Substitutions in a minibinder designed against PhnG

The target was the phosphonate C-P lyase system protein PhnG from Hyphomicrobiales.

Target sequence: MTSQSTLLSDRRRWMSALATAPAAVLSNSWQGLSVQPDFTWISPPQFETIMLRARADGSGMVFNFGEMTVTRCSLALGNGIAGIACIGGRDKRHAAVAAVFDAMMLCPDGSQWHALAREAVLAAEAASNKHVAARAAKARATEVAFSMSVAEQPK

Starting binder: MIEAEFSDGERYTLDGITPVQDDDKPTYVLRFRGPNDSFLDLRMTESEFPEFLRLLEEALERR

The two are predicted to dock like this:
């Protein structure tokens, strides 16, 4: 995780794992830290409603069909390194912990914060990969994604 | 094309939906693809997903 382009790719991966892992995994990792970093809010956890739209390519027709609630936040560690999180739903604690681990992962390799966050990210990735692989093998998720894609086909 | 639009105008295109097991609660991960091949993964709870599907189906029936 040392080049700039590799860091961006790796960051998207750990941000996804932190956002999609079960909340209990993140909570346990946070509570298990021997020391928790100080941080200040840049943007405290806030609920946002995102609009879901269906658009036919080339026609310009737009159908608003629903909304989702997300929780977003951003914060800075004492050393000034900032972290962010966006999760589906209203779990402010999940978002906050994810943002702290994101910031800690951006600390230099070999630092205490990076080492602690790396363990949490590995736990989150393991939980997410195990569940996703098992569900995909049973094929239910693929059917839903395919149905949504087919329903948007142009005529 | 399914899009998610944030209040600040950012738009992401739905790229896929994958169910995951969250201990004893099924959860769905929606992957949205944004600019520069970025991805945003959001979890949707089991209580939210059936309504999402119903609304999507209704919208598509209107064309």
């Amino acid at each position: 995780m040392t080049s700039q382009s590799t860091l961006l790719s790796d960051r998207r991966r750990w941000m996804s794992a932190l956002a999609t892992a079960p909340a209990a995994v993140l909570s346990n990792s946070w509570q298990g830290l021997s020391v928790q970093p100080d941080f200040t809010w840049i943007s405290p956890p806030q609920f946002e409603t995102i609009m879901l739209r269906a658009r036919a390519d080339g026609s310009g027709m737009v159908f608003n069909f629903g909304e989702m609630t997300v929780t977003r936040c951003s914060l800075a560690l004492g050393n000034g390194i900032a972290g962010i999180a966006c999760i589906g739903g209203r779990d402010k604690r999940h978002a906050a912990v994810a943002a702290v681990f994101d910031a800690m992962m951006l600390c230099p390799d070999g630092s205490q914060w990076h080492a602690l966050a790396r363990e949490a990210v590995l736990a989150a990735e393991a939980a997410s990969n195990k569940h996703v692989a098992a569900r995909a093998a049973k094929a239910r998720a693929t059917e839903v994604a395919f149905s949504m894609s087919v329903a948007e086909q142009p005529k | 094309m399914i899009e998610a639009e944030f209040s600040d105008g950012e738009r992401y295109t739905l790229d896929g939906i994958t169910p995951v097991q969250d201990d004893d609660k099924p959860t769905y991960v929606l992957r949205f693809r944004g600019p520069n091949d970025s991805f945003l993964d959001l979890r949707m709870t089991e209580s939210e997903f059936p309504e999402f599907l119903r609304l999507l189906e209704e919208a598509l029936e209107r064309r």

Every structure and outcome here was computed, and none has been confirmed by experiment.

1. What Q21E+R43E did, basically, was reduce predicted binding. In the starting binder, Q21 on strand 2 made a backbone hydrogen bond to target H131, and R43 on strand 4 lay against target T20. The variant could not be placed reliably, so neither the added negative charge nor a lost contact could be shown to be the cause. The starting binder remained the parent.

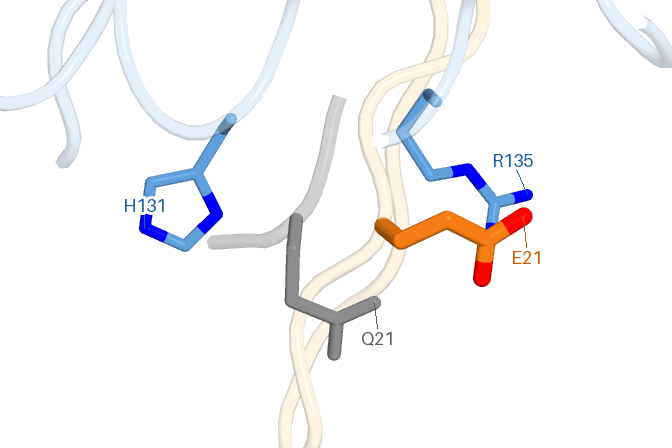
Q21E near target H131 and R135, with the variant laid onto the earlier pose, the old side chain in gray, the new one in orange and target residues in blue. These views use one predicted model apiece and draw its polar contacts as dashes; the text counts only contacts that most of the models share.

2. E5V+Q21E came out as affinity-neutral in the prediction. Binder E5, on strand 1, had paired backbone to backbone with target M51 and formed a salt bridge with target R53. Valine suits a strand but cannot make that bridge. The pose was again uncertain, and the parent stayed. Since Q21E was tolerated here, R43E became the likelier suspect in design 1.

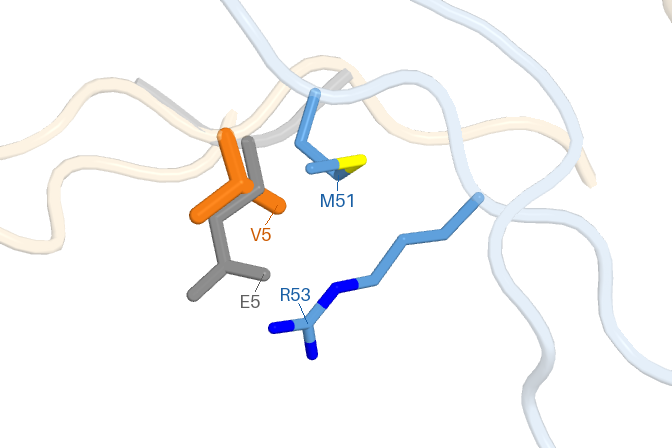
E5V with target M51 and R53.

3. With L56A, interaction with the target was predicted to be favoured. Both leucine and alanine at this position on the binder's helix touched target F65, but two further contacts appeared: binder A59 with target F63, and binder L60 with target A54. The smaller side chain probably let the helix settle closer to this hydrophobic surface. This design became the parent.

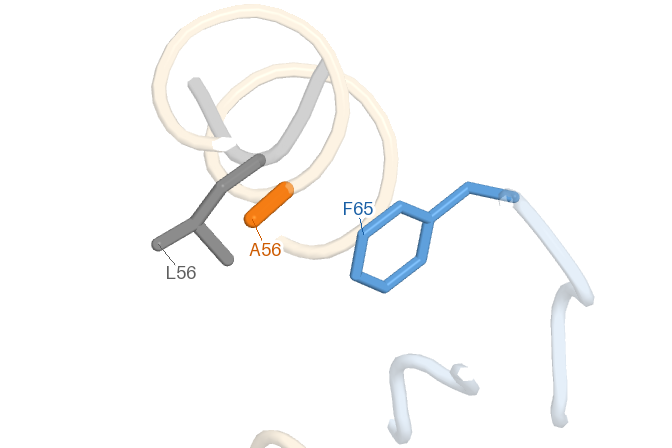
L56A beside target F65, with the old binder laid onto the new pose.

4. Per the model, L40K+A56Y probably lowered affinity. Binder L40 on strand 4 had rested on target C86, and binder A56 on target F65. No dependable pose emerged. Lysine brought charge to a nonpolar contact, and tyrosine added bulk where trimming had just helped, so either could have been responsible. Both were dropped.

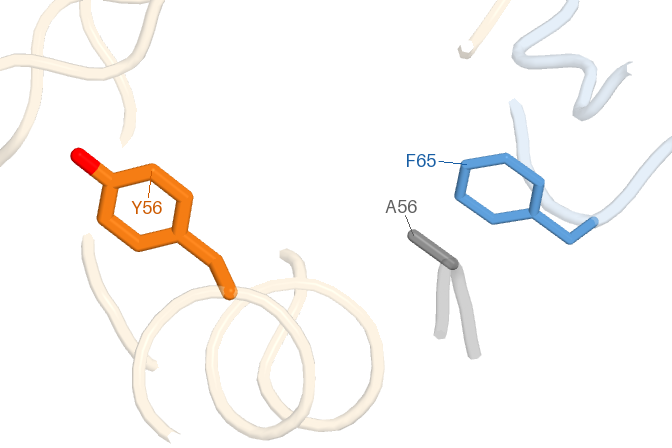
A56Y beside target F65, with the variant laid onto the earlier pose.

5. The net effect of D22R+L55R was to boost predicted binding. On strand 2, binder D22 had only grazed target H131, whereas the longer arginine hydrogen-bonded to the backbone of target T20 and lay against target P22. On the helix, binder R55 kept the leucine's contact with target F65, presumably through its aliphatic stem. Binder I2 and L53 picked up target M148 and V144, respectively, while binder A59 lost target F63. The credit could not be divided, and both substitutions were carried forward.

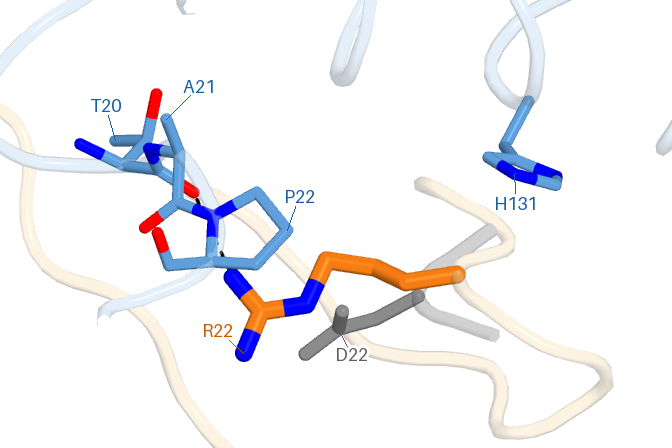
D22R with target T20, A21, P22 and H131, the old binder laid onto the new pose.

6. R62Q was scored as neutral for predicted affinity. Near the end of the binder's helix, glutamine sat against target F63 just as arginine had. That contact apparently did not need a positive charge. The parent was unchanged.

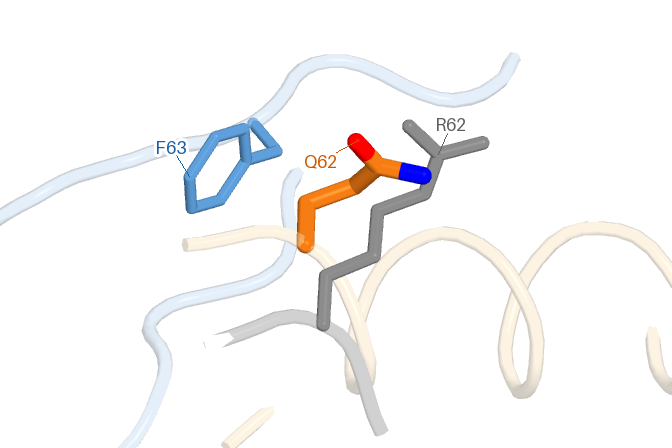
R62Q next to target F63.

7. Under I2N+D8Y+L42V, the modelled interaction was strongly disfavoured. Binder I2 on strand 1 had touched target A54, F65 and M148, D8 in the following loop had a salt bridge to target R72, and L42 on strand 4 had met target M68 and V70. The variant gave no trustworthy pose. It had made one hydrophobic side chain polar, removed a paired charge and shortened another hydrophobic side chain, any of which might have hurt. None was kept.

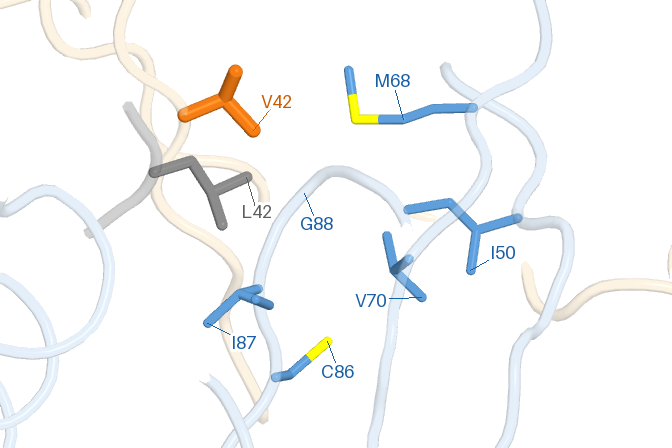
L42V among target I50, M68, V70, C86, I87 and G88.

8. According to the model, A4R+Y28S probably lowered affinity a great deal. Binder A4 on strand 1 had only brushed target I50, M51 and L52, and Y28 on strand 3 had no consistent target contact. The variant's position was unresolved, and the old contacts did not explain so large a loss. Arginine may have fitted poorly beside that nonpolar stretch, or the tyrosine may have supported the binder's own fold. The parent stood.

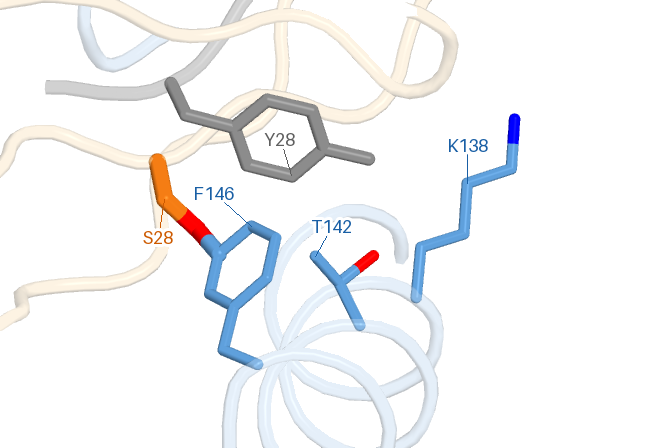
Y28S with target K138, T142 and F146.

9. What D37N+R63I did was strengthen predicted binding. At the binder's C-terminus, R63 had formed a salt bridge with target D57, and isoleucine traded it for packing against target A54, R55, A56 and M61. In the loop before strand 4, binder 37 went from skimming target R12 to making a backbone hydrogen bond with it. Binder A59 also regained target F63, and binder E3 packed against target R55. Broader nonpolar contact may have outweighed the lost ion pair, though neither substitution was tested alone. This became the parent.

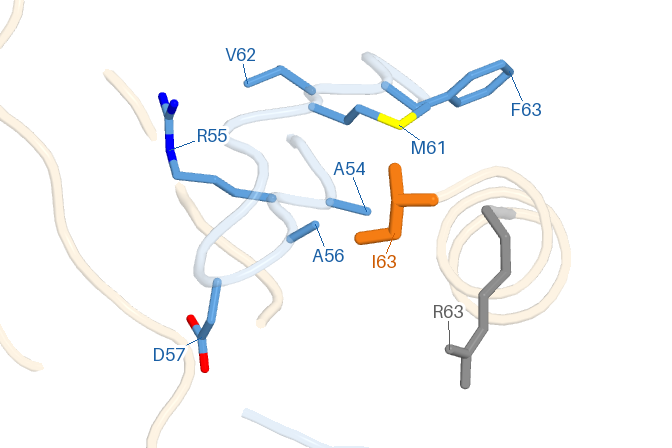
R63I with target A54, R55, A56, D57 and M61 through F63.

10. The prediction for A4V+L53R was affinity-neutral. Valine at binder position 4 made proper contact with target I50, which alanine had hardly reached, and binder F6 gained target C86. On the helix, binder L53 had no persistent partner in this parent, and arginine only just reached target M148. Position 4 seemed to have room for a modest hydrophobic side chain, but the pair brought no gain and was not retained.

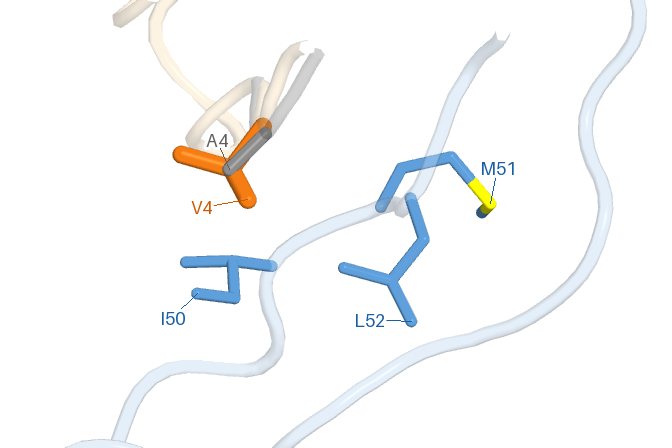
A4V beside target I50, M51 and L52.

11. For A4E+L42W, the predicted interaction was heavily disfavoured. Glutamate put a charge next to target I50, M51 and L52, and tryptophan replaced the binder leucine that had lain on target M68 and V70. The model could not settle on a pose, and the parent stayed. Both charged residues tried at position 4, and both a smaller and a larger residue at 42, had now appeared in large losses. That suggested restrictive sites, although each came with other substitutions.

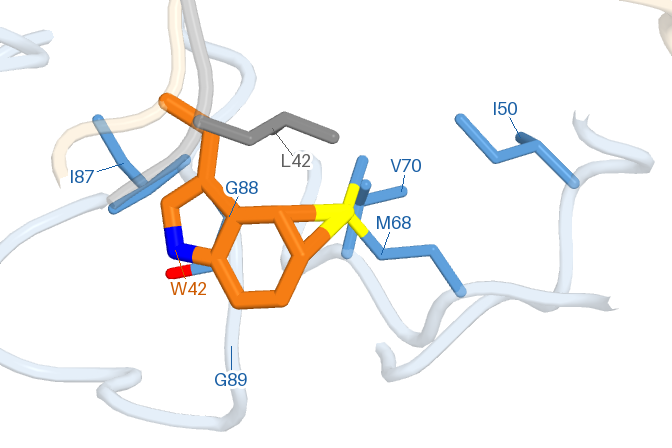
L42W among target I50, M68, V70 and I87 through G89.

12. Per the model, M1S+E5V+T18E probably boosted affinity. Binder S1 and V5 preserved strand 1's backbone hydrogen bonds to target R55 and M51. V5 still lay on target R53, whose salt bridge passed to binder E3. On strand 2, binder T18 had lacked a regular partner, whereas glutamate formed a salt bridge with target K130. Binder D15 also paired with target R12, though binder L42 lost target V70 and binder R11 came near the like charge of target R53. The new ion pairs may have helped, but no substitution was isolated. All three went forward.

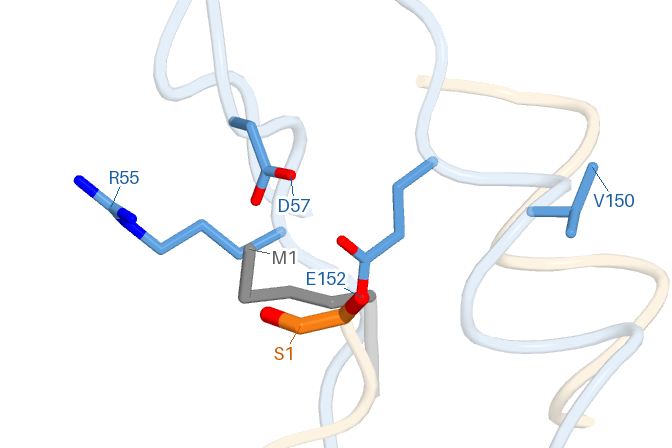
M1S with target R55, D57, V150 and E152.

13. F6A+R62D, in essence, reduced predicted binding. Binder F6, at the end of strand 1, had covered target E48, I50, V70 and R72, and alanine kept only a faint touch on I50 and R72. Binder D62 still met target F63. Binder I63 lost target V62, and a new hydrogen bond from binder S7 to target E48 did not rescue the design. Losing the ring was the likelier cause, since position 62 had tolerated glutamine, but the aspartate could have contributed. The parent was kept.

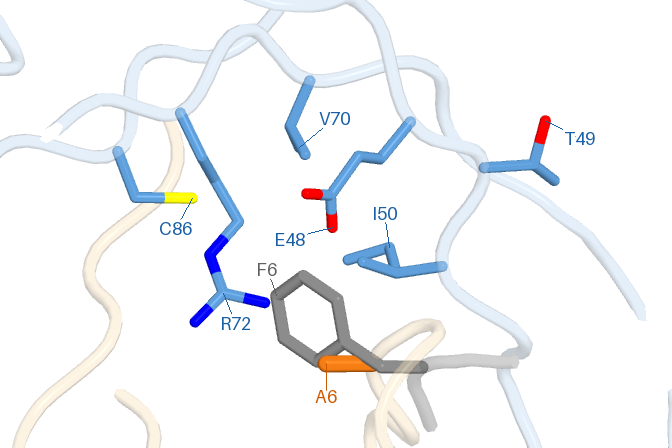
F6A with target E48, T49, I50, V70, R72 and C86.

14. S38H+D41V was affinity-enhancing in the prediction. Both sat on binder strand 4. D41 had made a salt bridge with target R12 and a hydrogen bond to target S16, whereas valine packed on target A19 and formed backbone hydrogen bonds with target C86 and G88. H38 reached target I84, where serine had made no lasting contact. Binder F39, L40 and D8 gained target M15, V70 and R72, respectively, while the contacts of binder E18 with target K130 and binder E3 with target R53 diminished. Valine's preference for strands may have helped the backbones pair, although the histidine's share was unknown. This became the parent.

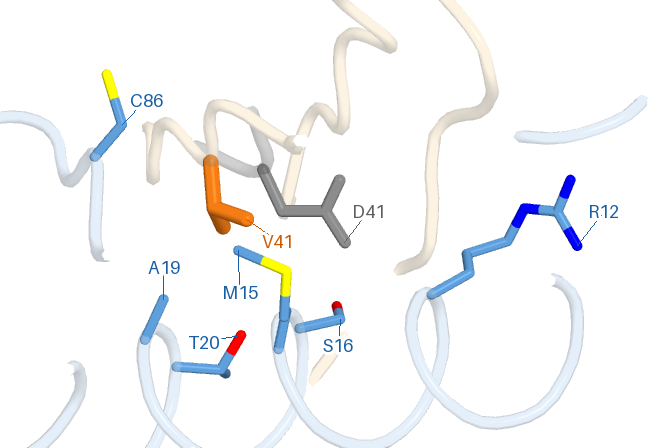
D41V with target R12, M15, S16, A19, T20 and C86.

15. With L53M+E57A, the interaction was predicted to be essentially unaffected. On the binder's helix, methionine gave up the leucine's contact with target V144, and position 57 made no stable contact with either side chain. Binder L60 lost target M148, and binder D15 packed against target R12. These helix contacts looked peripheral, and the parent stayed.

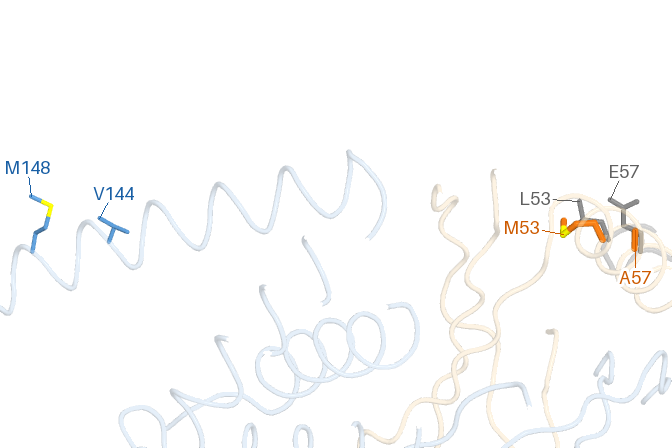
L53M and E57A with target V144 and M148.

16. By the model's estimate, I2A+E61R probably lowered affinity. Binder I2 had bridged target A54, F65 and M148, but alanine merely grazed target R53. Helix position 61 stayed clear of the target before and after. Binder D8 lost its salt bridge to target R72, binder I17 left target A141, and binder R11 shifted from target R55 toward R53. The missing isoleucine was the more plausible cause, consistent with design 7, though not isolated. Neither substitution was kept.

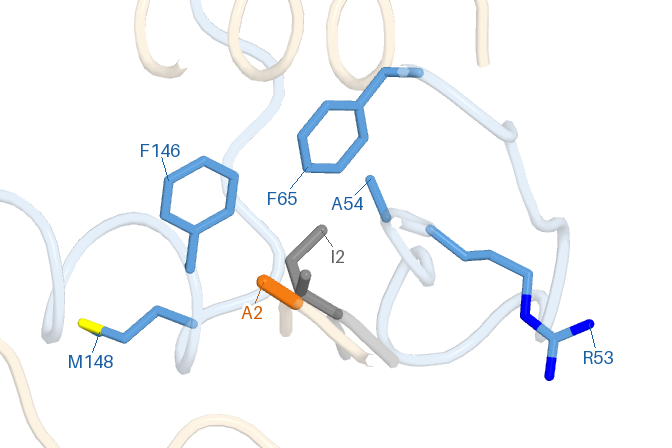
I2A with target R53, A54, F65, F146 and M148.

17. What I17A+R33E did, overall, was leave predicted binding as it was. On strand 3, binder R33 had sat near the like charge of target R12, and glutamate turned that into a salt bridge. On strand 2, alanine lost the isoleucine's contact with target A141. Binder P19 also left target A137 and A141, and binder I2 left target M148, while binder Q21 gained target H131. Better electrostatics may have offset poorer packing, or neither mattered much. The parent stood.

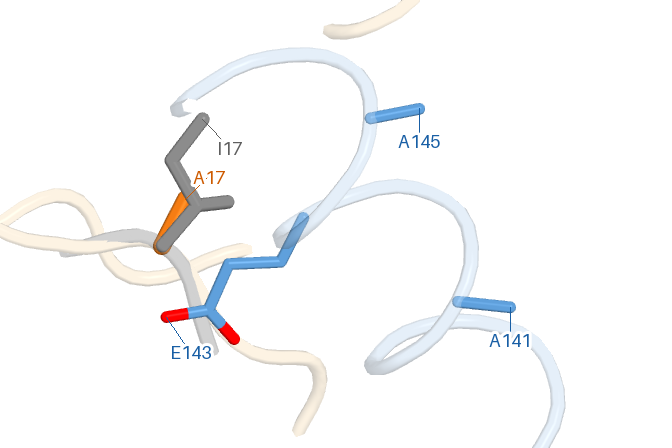
I17A with target A141, E143 and A145.

18. S7P+Q21E+R43Q registered as neutral for computed affinity. In the loop after strand 1, binder P7 packed on target E48, where serine had only skimmed T49. Binder 21 moved from glancing contacts with target S128, N129 and A133 to rest on target H131. Binder Q43 lay against target T20 without the arginine's hydrogen bond to its backbone. Elsewhere, binder E3 regained its salt bridge to target R53, and binder R22 lost target P22. These looked like roughly even trades, and none was adopted.

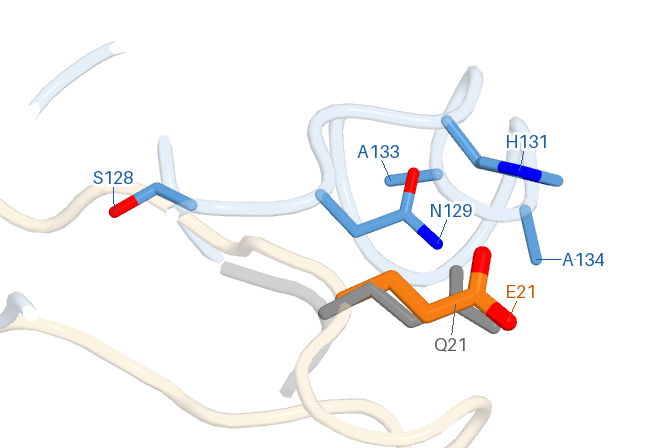
Q21E with target S128, N129, H131, A133 and A134.

19. Under F6R+Q21E+F52T, the predicted interaction was severely disfavoured. Binder F6 had contacted target E48, I50, V70, R72 and C86, and F52 on the helix had lain against target L52, F65 and M148. No credible pose remained. Q21E had appeared in two neutral designs, so the loss of the aromatic rings was the likelier explanation, perhaps worsened by placing an arginine beside target R72. The parent was retained.

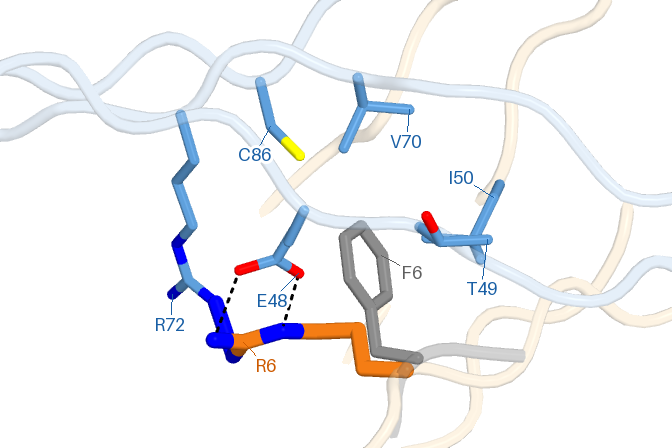
F6R with target E48, T49, I50, V70, R72 and C86.

The best binder overall was design 14, which carried M1S+E5V+T18E+D22R+D37N+S38H+D41V+L55R+L56A+R63I. Its predicted binding was far better than that of the starting binder, and its interface was modelled with confidence.

Final binder: SIEAVFSDGERYTLDGIEPVQRDDKPTYVLRFRGPNNHFLVLRMTESEFPEFLRRAEEALERI

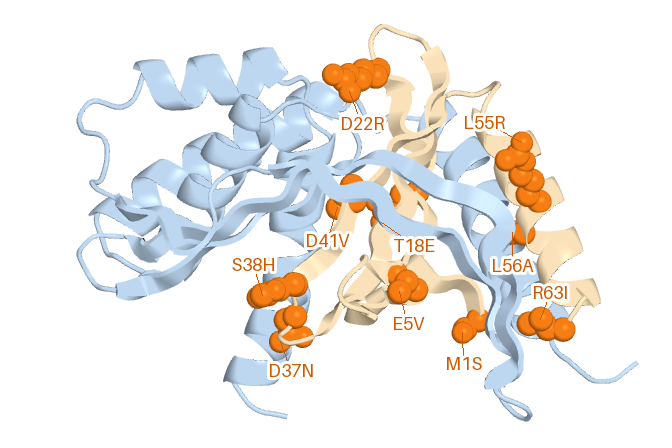
The whole final complex, with the target in pale blue, the binder in pale orange and the side chains that differ from the start as orange spheres.

The predictions favoured a binder that paired with target strands in two places: binder positions 1, 3 and 5 with target R55, R53 and M51, and binder 41 with target C86 and G88. Valine suited both 5 and 41. Around that backbone pairing they favoured hydrophobic packing, with binder F6, L40 and L42 over target I50, V70 and C86, and binder I2 and F52 against target F65 and M148. Along the helix they preferred a small residue at binder 56, the only gain traced to a single substitution, and the best design ended in an isoleucine spread over target A54 to A56 and M61 to F63.

At the edges, the favoured design set acidic binder residues 3, 8, 10 and 15 against target R55, R72 and R12, and reached the backbone of target T20 with arginines at binder 22 and 43. Individual salt bridges often proved exchangeable, and binder positions 21, 53, 57 and 62 tolerated some change. The predictions argued against small or polar replacements at binder 2, 6 and 52, charge at 4 or 40, a change of size at 42, glutamate at 43 and bulk at 56, though most of these cautions were inferred from combined substitutions.